# Nanobody variants against a Saccharospirillum DUF2390 domain-containing protein

Target, the DUF2390 domain-containing protein: MPETPVHTPTEKDRTTDLWSFALRCYSVEQTTLLGLQASARLHINDALFAAYARAHRVSVDAGRWQQVRTDRPRRLLLRVRRIRQRLQRSDPTRSRVLEWELDLERWDLARLASCLVGFDGDGGNNARMAAVLSEQCDLSADEVDGLLDRLLRSAQREPN

Starting nanobody, numbered sequentially along its chain: QLQLQESGPGLVKPSETLSLTCTVSGGSVLTDHQLWGWIRQPPGKGLEWIGDILIFYGPEYNPSLENRVTISVDTSKNQFSLKLSSVTAADTAVYYCARGNISNYSDGGFDVRGQGTLVTVSS

Co-folded model of the target and the binder:
């Protein structure tokens, strides 16, 4: 039976869209994002999530977002990332660890997408989300705010 | 069917920057699991890996070249590129762009390669 068209985004649609948004942001801002992760302890997936919510004017469940940022799946992703960063390119296990990390990144963004709770066009969460990110890294709330605007602009450029 | 085509000047002067572009057709450079890379073969020598890039993880370069090499992706043109600065005669080679996949990744594990383009570094 073919799937019925849906006018209202589902959680699955938002997960796929957030992943595509992330890919577009990285394709333009890779050096900035990876640099800030290393130098300022930026959590890139949270920044991408916040930029996505801003770009689409979607409300965020703050309690759920707090859980995602601190729970066991997130901590596993961070551990696997550290393992990958220690592996030399010549290590035969590196491909397998990269595959694991990529799967965990998809899972992390899926759990973030579950924090999006409605179609709220007024953008009332924007300053709060920038402040939350600023508390977790070495960027000020104003610097985070500018980064989020930069990310959403980069994602608005579609590939040919 | 995925195809890769190198383009760029065939002649570069010493101390200048070698710049090549790879145009991808039959697929998209905007992927989460594929490596976009460059290899070269100097005259009378074997293949040398230059580097590659994953969208989510950034570039990785051959340590012997990393001070001079930049690999980047332009998703609007479905292309990726190589810049190699401060070239000398030792950089004369046939240059190939290539695609790999993280599931079967190795230094020589690219599964699609362009036809290659000769770049000569000469006065």
């Amino acid at each position: 039976m073919p799937e019925t068209p849906v006018h209202t985004p589902t959680e699955k649609d938002r997960t796929t869209d957030l992943w595509s948004f992330a890919l577009r942001c990285y394709s333009v801002e890779q050096t900035t994002l990876l640099g800030l992760q290393a130098s300022a302890r930026l959590h890139i997936n949270d920044a991408l999530f916040a930029a996505y919510a801003r770009a689409h004017r979607v409300s965020v469940d703050a309690g759920r977002w707090q859980q995602v940022r601190t729970d066991r799946p997130r901590r596993l992703l961070l551990r696997v990332r550290r393992i990958r960063q220690r592996l030399q390119r010549s290590d035969p296990t590196r491909s397998r660890v990269l595959e694991w990390e990529l799967d965990l990144e998809r899972w992390d963004l899926a759990r973030l997408a579950s924090c999006l709770v409605g179609f709220d066009g007024d953008g009332g969460n924007n300053a709060r989300m920038a402040a939350v990110l600023s508390e977790q890294c070495d960027l000020s709330a104003d610097e985070v705010d500018g980064l989020l605007d930069r990310l959403l602009r980069s994602a608005q450029r579609e590939p040919n | 069917q995925l195809q890769l085509q190198e383009s760029g000047p065939g002649l570069v002067k010493p101390s200048e920057t070698l710049s090549l572009t790879c145009t991808v057709s039959g697929g998209s450079v905007l992927t989460d699991h594929q490596l976009w890379g460059w290899i070269r073969q100097p005259p009378g020598k074997g293949l040398e890996w230059i580097g590659d890039i994953l969208i989510f993880y950034g570039p990785e370069y051959n340590p012997s070249l990393e001070n001079r090499v930049t690999i980047s992706v332009d998703t609007s043109k479905n292309q990726f590129s190589l810049k190699l600065s401060s070239v000398t005669a030792a950089d004369t080679a046939v240059y190939y762009c290539a695609r790999g996949n993280i599931s079967n990744y190795s230094d020589g594990g690219f599964d699609v390669r362009g036809q290659g383009t000769l770049v000569t570094v000469s006065s």

Binding was never measured, and every structure and outcome here was a computed prediction.

## The CDR1 and CDR3 aspartates

The first step, p.Asp32Tyr in CDR1, was predicted to bind far worse than the starting sequence. The binder's Asp32 had hydrogen-bonded to target Trp19, rested against Trp19 and Leu102, and formed a salt bridge with Arg106. The variant could not be placed reliably, perhaps because a bulky, neutral ring could not replace a compact carboxylate.

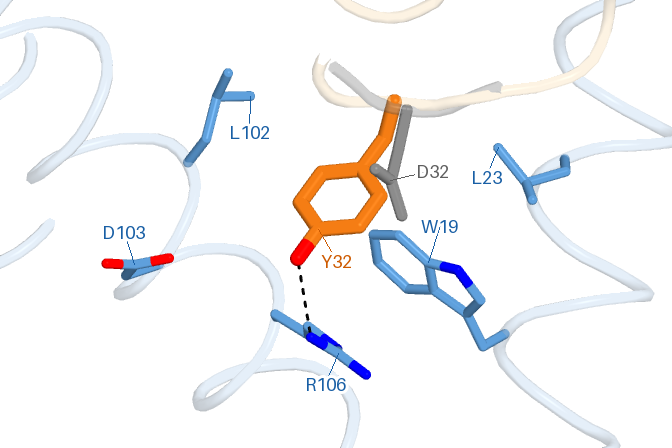
The p.Asp32Tyr swap, with the old side chain in gray, the new one in orange, and target residues including Trp19, Leu102 and Arg106 in blue. The close-ups each come from a single predicted structure, whose polar contacts are dashed; the text follows the consensus of the predictions, so the two can differ.

In CDR3, p.Asp107Pro was superior by the score, and this variant became the parent sequence. A salt bridge to target Arg89 gave way to packing against the same arginine, while binder Tyr105 gained a backbone hydrogen bond to it. Proline restricts the backbone and may have steadied the loop.

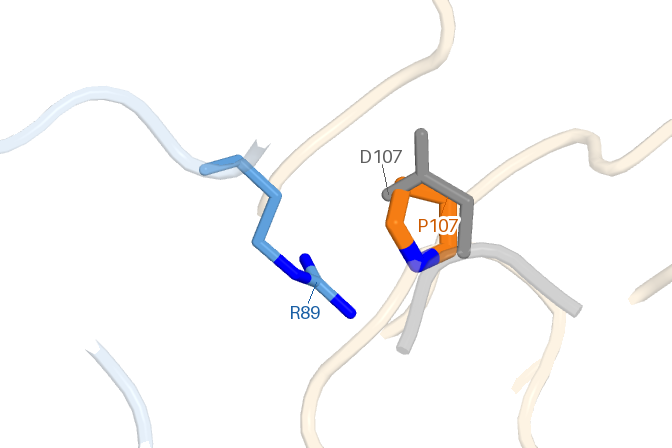
The p.Asp107Pro swap beside target Arg89.

## The CDR2 surface and the Arg89 region of the target

The CDR2 swap p.Tyr57Ile was predicted to bind far worse. Tyrosine had lain against target Arg84, Leu98 and Glu101, a partly greasy, partly charged surface suited to a ring with a polar tip. Isoleucine, shorter and branched, gave no trustworthy arrangement of the complex.

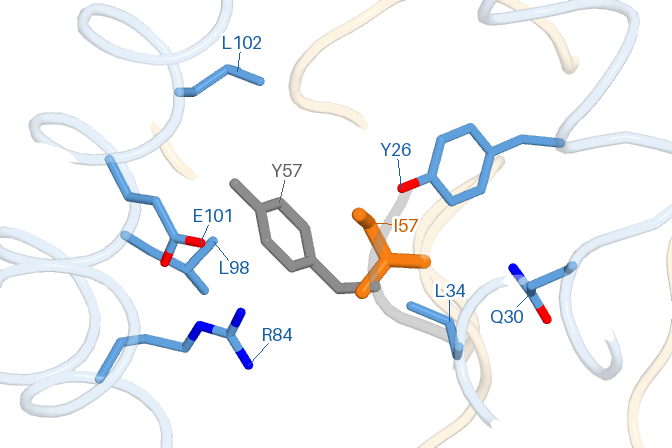
The p.Tyr57Ile variant laid onto the parent's pose, near target Arg84, Leu98 and Glu101.

Nearby in CDR2, p.Pro59Thr was inferior by the score. Both residues only grazed target Gln30. Binder Ile55 gained contact with target Ser27, and a backbone hydrogen bond to target Ser95 passed from binder Ser103 to Tyr105. These shifts did not clearly explain the decline.

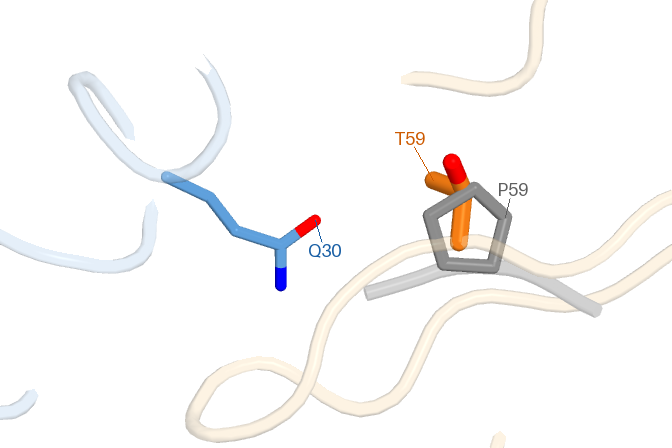
The p.Pro59Thr swap beside target Gln30.

With p.Tyr57Asn, the nanobody was predicted to bind far worse. Asparagine merely brushed target Arg84, Leu98 and Glu101, where the ring had packed, along with Leu34 and Leu102. A small polar group apparently could not replace the broad aromatic surface.

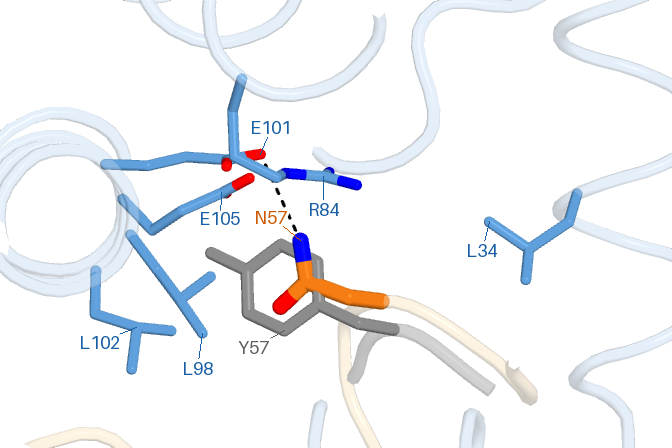
The p.Tyr57Asn swap among target Leu34, Arg84, Leu98, Glu101 and Leu102.

Back in CDR3, p.Pro107Glu was inferior to the parent sequence by the score. Despite its complementary charge, glutamate hardly touched target Arg89, and binder Tyr105 lost its backbone hydrogen bond to that residue. Proline had now outranked both acidic residues, suggesting that shape mattered more here than charge.

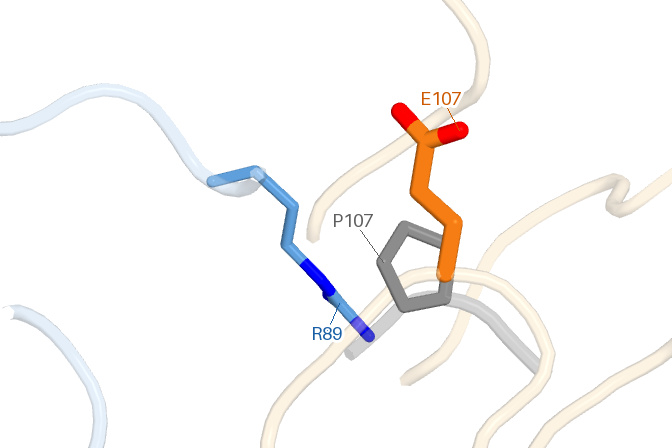
The p.Pro107Glu swap next to target Arg89.

## CDR1 and CDR2 against the target helices

The swap p.Asp32Leu was predicted to bind far worse. Aspartate had bonded to target Trp19 and Arg106, whereas the leucine variant had no dependable placement. Leucine has a similar branched outline but no polar group, which pointed to a need for aspartate's chemistry as well as its size.

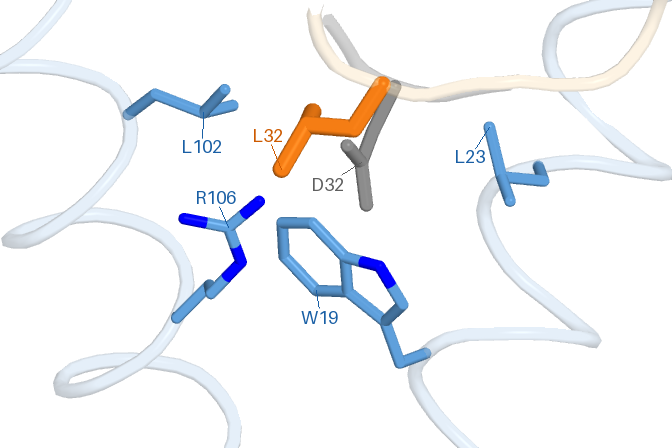
The p.Asp32Leu variant laid onto the parent's pose, near target Trp19 and Arg106.

By the score, p.Tyr57Asp was far inferior. It removed the ring that had covered target Arg84, Leu98 and Glu101, and left the binding mode uncertain. Aspartate was probably too short to fill this site, and Glu101 may have repelled it.

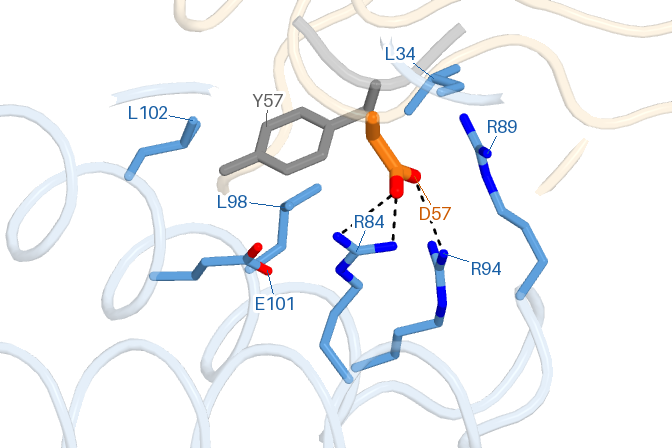
The p.Tyr57Asp swap with target Arg84, Leu98 and Glu101.

In CDR1, p.Leu30Trp was predicted to bind far worse. Leucine had made a simple hydrophobic contact with target Leu23, and no credible complex emerged with tryptophan. The much larger indole may not have fitted against that helix.

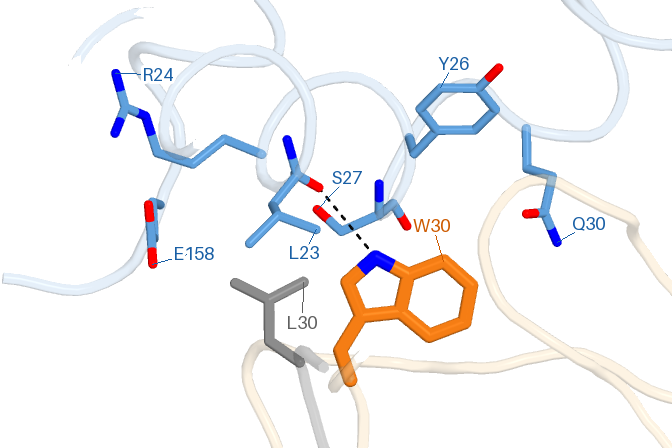
The p.Leu30Trp swap near target Leu23, Arg24, Tyr26 and Ser27.

## Polar and charged contacts

The CDR3 swap p.Ser103His was about level by the score and was not kept. Serine's backbone hydrogen bond to target Ser95 was replaced by a hydrogen bond and packing with Glu99. Binder Thr75 gained a backbone-to-backbone hydrogen bond with target Asn160, while binder Tyr105 lost its backbone bond to Arg89. The gains and losses plausibly cancelled.

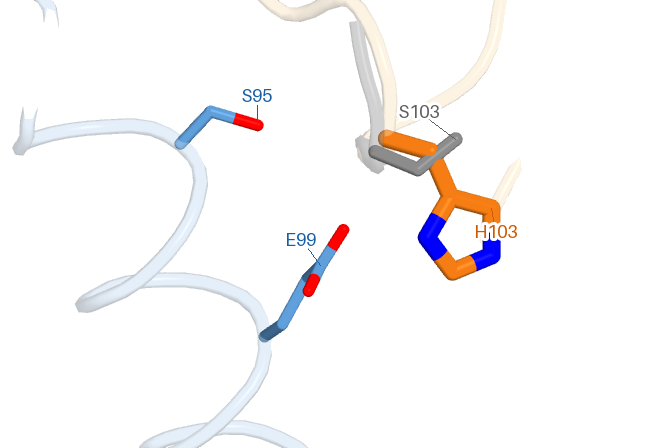
The p.Ser103His swap with target Ser95 and Glu99.

In CDR2, p.Glu60Trp was predicted to bind far worse. Glutamate had formed salt bridges with target Arg89 and Arg94. The tryptophan variant could not be positioned with confidence, so this step alone did not separate lost charge from added bulk.

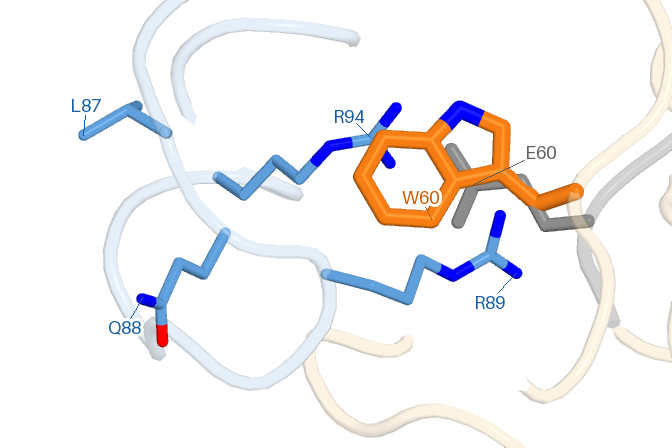
The p.Glu60Trp swap near target Leu87, Gln88, Arg89 and Arg94.

At the same position, p.Glu60Tyr was predicted to bind about as well as the parent sequence, which stayed unchanged. Both salt bridges disappeared, but the ring lay against target Arg89, and binder Ile55 gained contact with target Ser27. The charge therefore seemed replaceable, making size or shape the likelier problem with tryptophan.

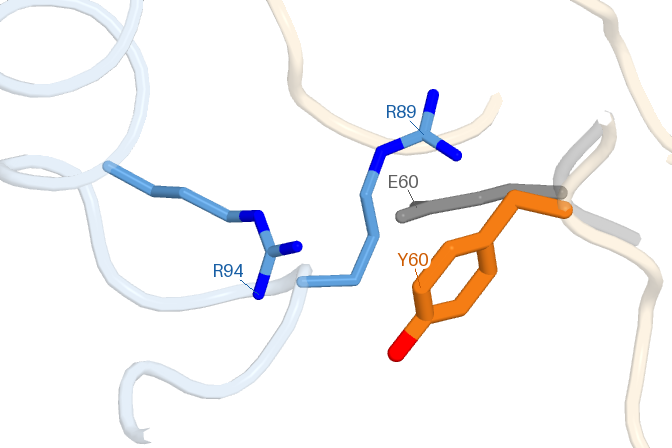
The p.Glu60Tyr swap beside target Arg89 and Arg94.

The CDR1 swap p.His33Arg was predicted to bind better and joined Pro107 in the parent sequence. Histidine had only skimmed target Leu102, whereas arginine packed against it and formed a salt bridge with Asp103. A long aliphatic stem ending in a positive charge seemed well matched to these adjacent hydrophobic and acidic residues.

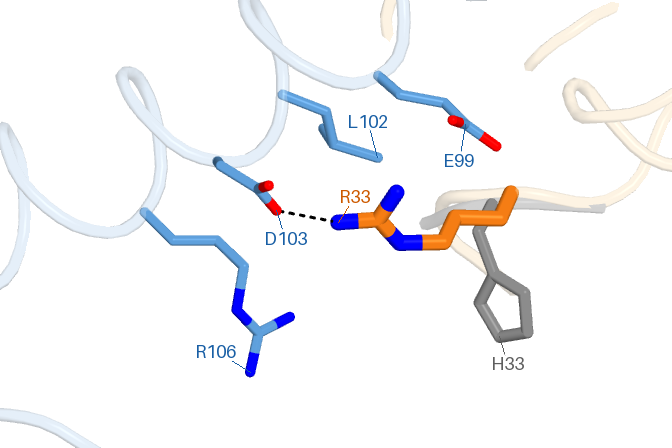
The p.His33Arg swap with target Glu99, Leu102, Asp103 and Arg106.

## The centre of CDR2

With Arg33 in place, p.Tyr57Ile was far inferior by the score. In this parent sequence, tyrosine had contacted target Leu102 as well as Arg84, Leu98 and Glu101. Isoleucine again yielded no reliable complex, so the added CDR1 salt bridge apparently could not compensate.

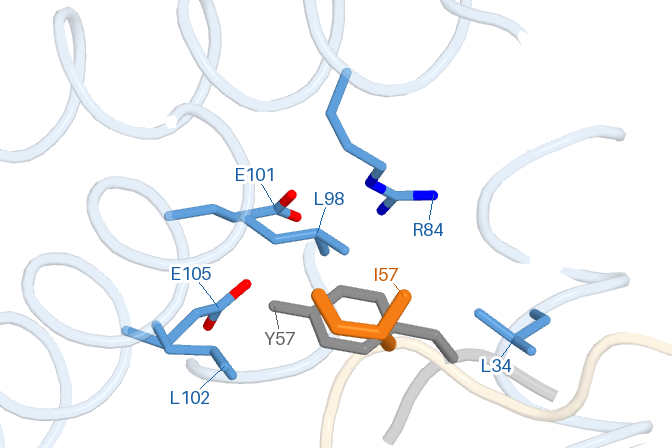
The p.Tyr57Ile swap among target Arg84, Leu98, Glu101 and Leu102.

The swap p.Leu54Thr was superior by the score and was carried forward. The smaller, more polar threonine kept leucine's backbone hydrogen bond to target Gln30. Elsewhere, binder framework residue Trp49 gained packing against target Arg89, binder Asp32 lost its salt bridge to Arg106, and binder Tyr105 stopped packing against Arg94 and Ser95. These contacts offered no clear reason for the gain.

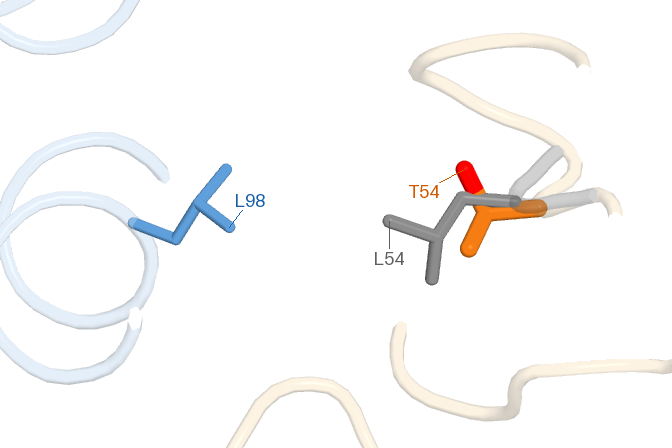
The p.Leu54Thr swap with target Leu98.

In the parent sequence carrying Thr54, p.Tyr57Ile was predicted to bind far worse. This time isoleucine could be placed, and it met target Arg84 and Leu98 but lacked tyrosine's contact with Glu101. Binder Ile102 and Tyr105 gained packing against target Leu98 and Arg94, respectively, while binder Trp49 lost its contact with Arg89. Partial coverage of the tyrosine site seemed insufficient.

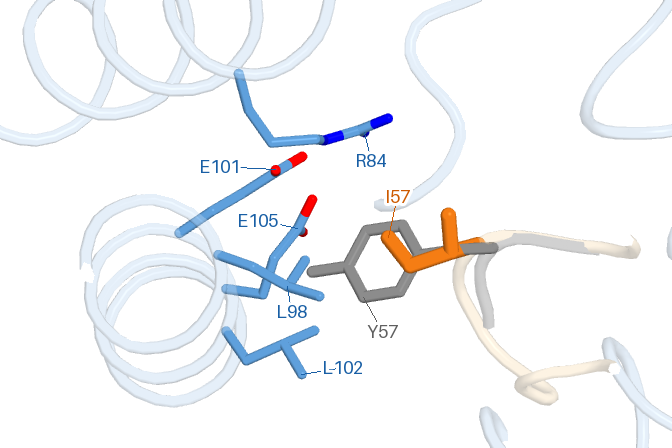
The p.Tyr57Ile swap near target Arg84, Leu98 and Glu101.

One residue earlier, p.Phe56Ile left the score about unchanged and was not adopted. Isoleucine retained contact with target Trp19, Leu23 and Tyr26 but gave up Ala22 and Leu102. Binder Asp32 regained its contacts with target Leu102 and Arg106, while binder Ile55 lost its packing against Leu23. A smaller hydrophobic residue appeared adequate, perhaps helped by these adjustments.

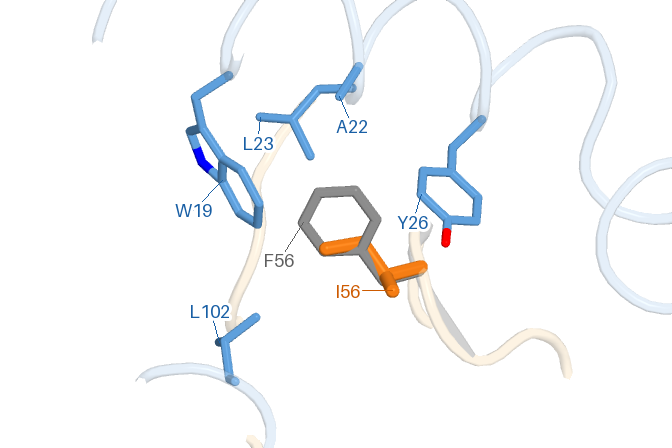
The p.Phe56Ile swap among target Trp19, Ala22, Leu23, Tyr26 and Leu102.

## The interface as a whole

The best variant, p.His33Arg + p.Leu54Thr + p.Asp107Pro, was predicted to bind far better than the starting nanobody, and its interface was modelled with confidence.

Its sequence: QLQLQESGPGLVKPSETLSLTCTVSGGSVLTDRQLWGWIRQPPGKGLEWIGDITIFYGPEYNPSLENRVTISVDTSKNQFSLKLSSVTAADTAVYYCARGNISNYSPGGFDVRGQGTLVTVSS

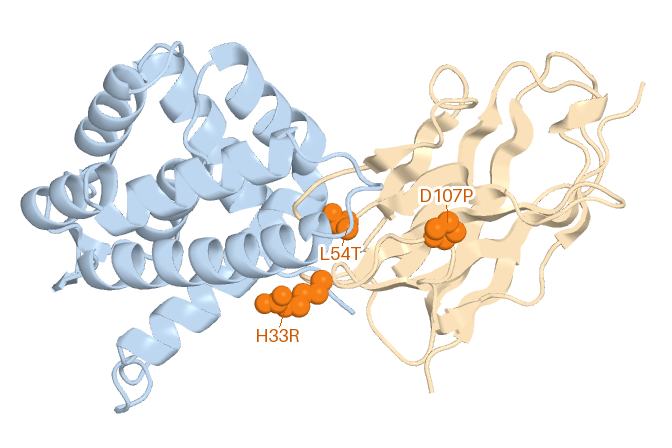
The final complex, with the target in pale blue, the binder in pale orange and the side chains changed by p.His33Arg + p.Leu54Thr + p.Asp107Pro as orange spheres.

The predictions favored a binder anchored by Tyr57, its ring spread over target Arg84, Leu98 and Glu101, and by a small, polar Asp32 hydrogen-bonded to target Trp19. They also favored a moderately sized hydrophobic residue at binder position 30, facing target Leu23, and a long, positive side chain at 33, reaching target Leu102 and Asp103. Threonine was preferred to leucine at binder position 54, and proline to the alternatives tried at 59 and 107.

There was some latitude at binder position 56, which accepted phenylalanine or isoleucine, and at 60, where glutamate or tyrosine could engage target Arg89. The swaps to avoid, as modelled, were smaller non-aromatic residues at 57, leucine or tyrosine at 32, and tryptophan at 30 or 60.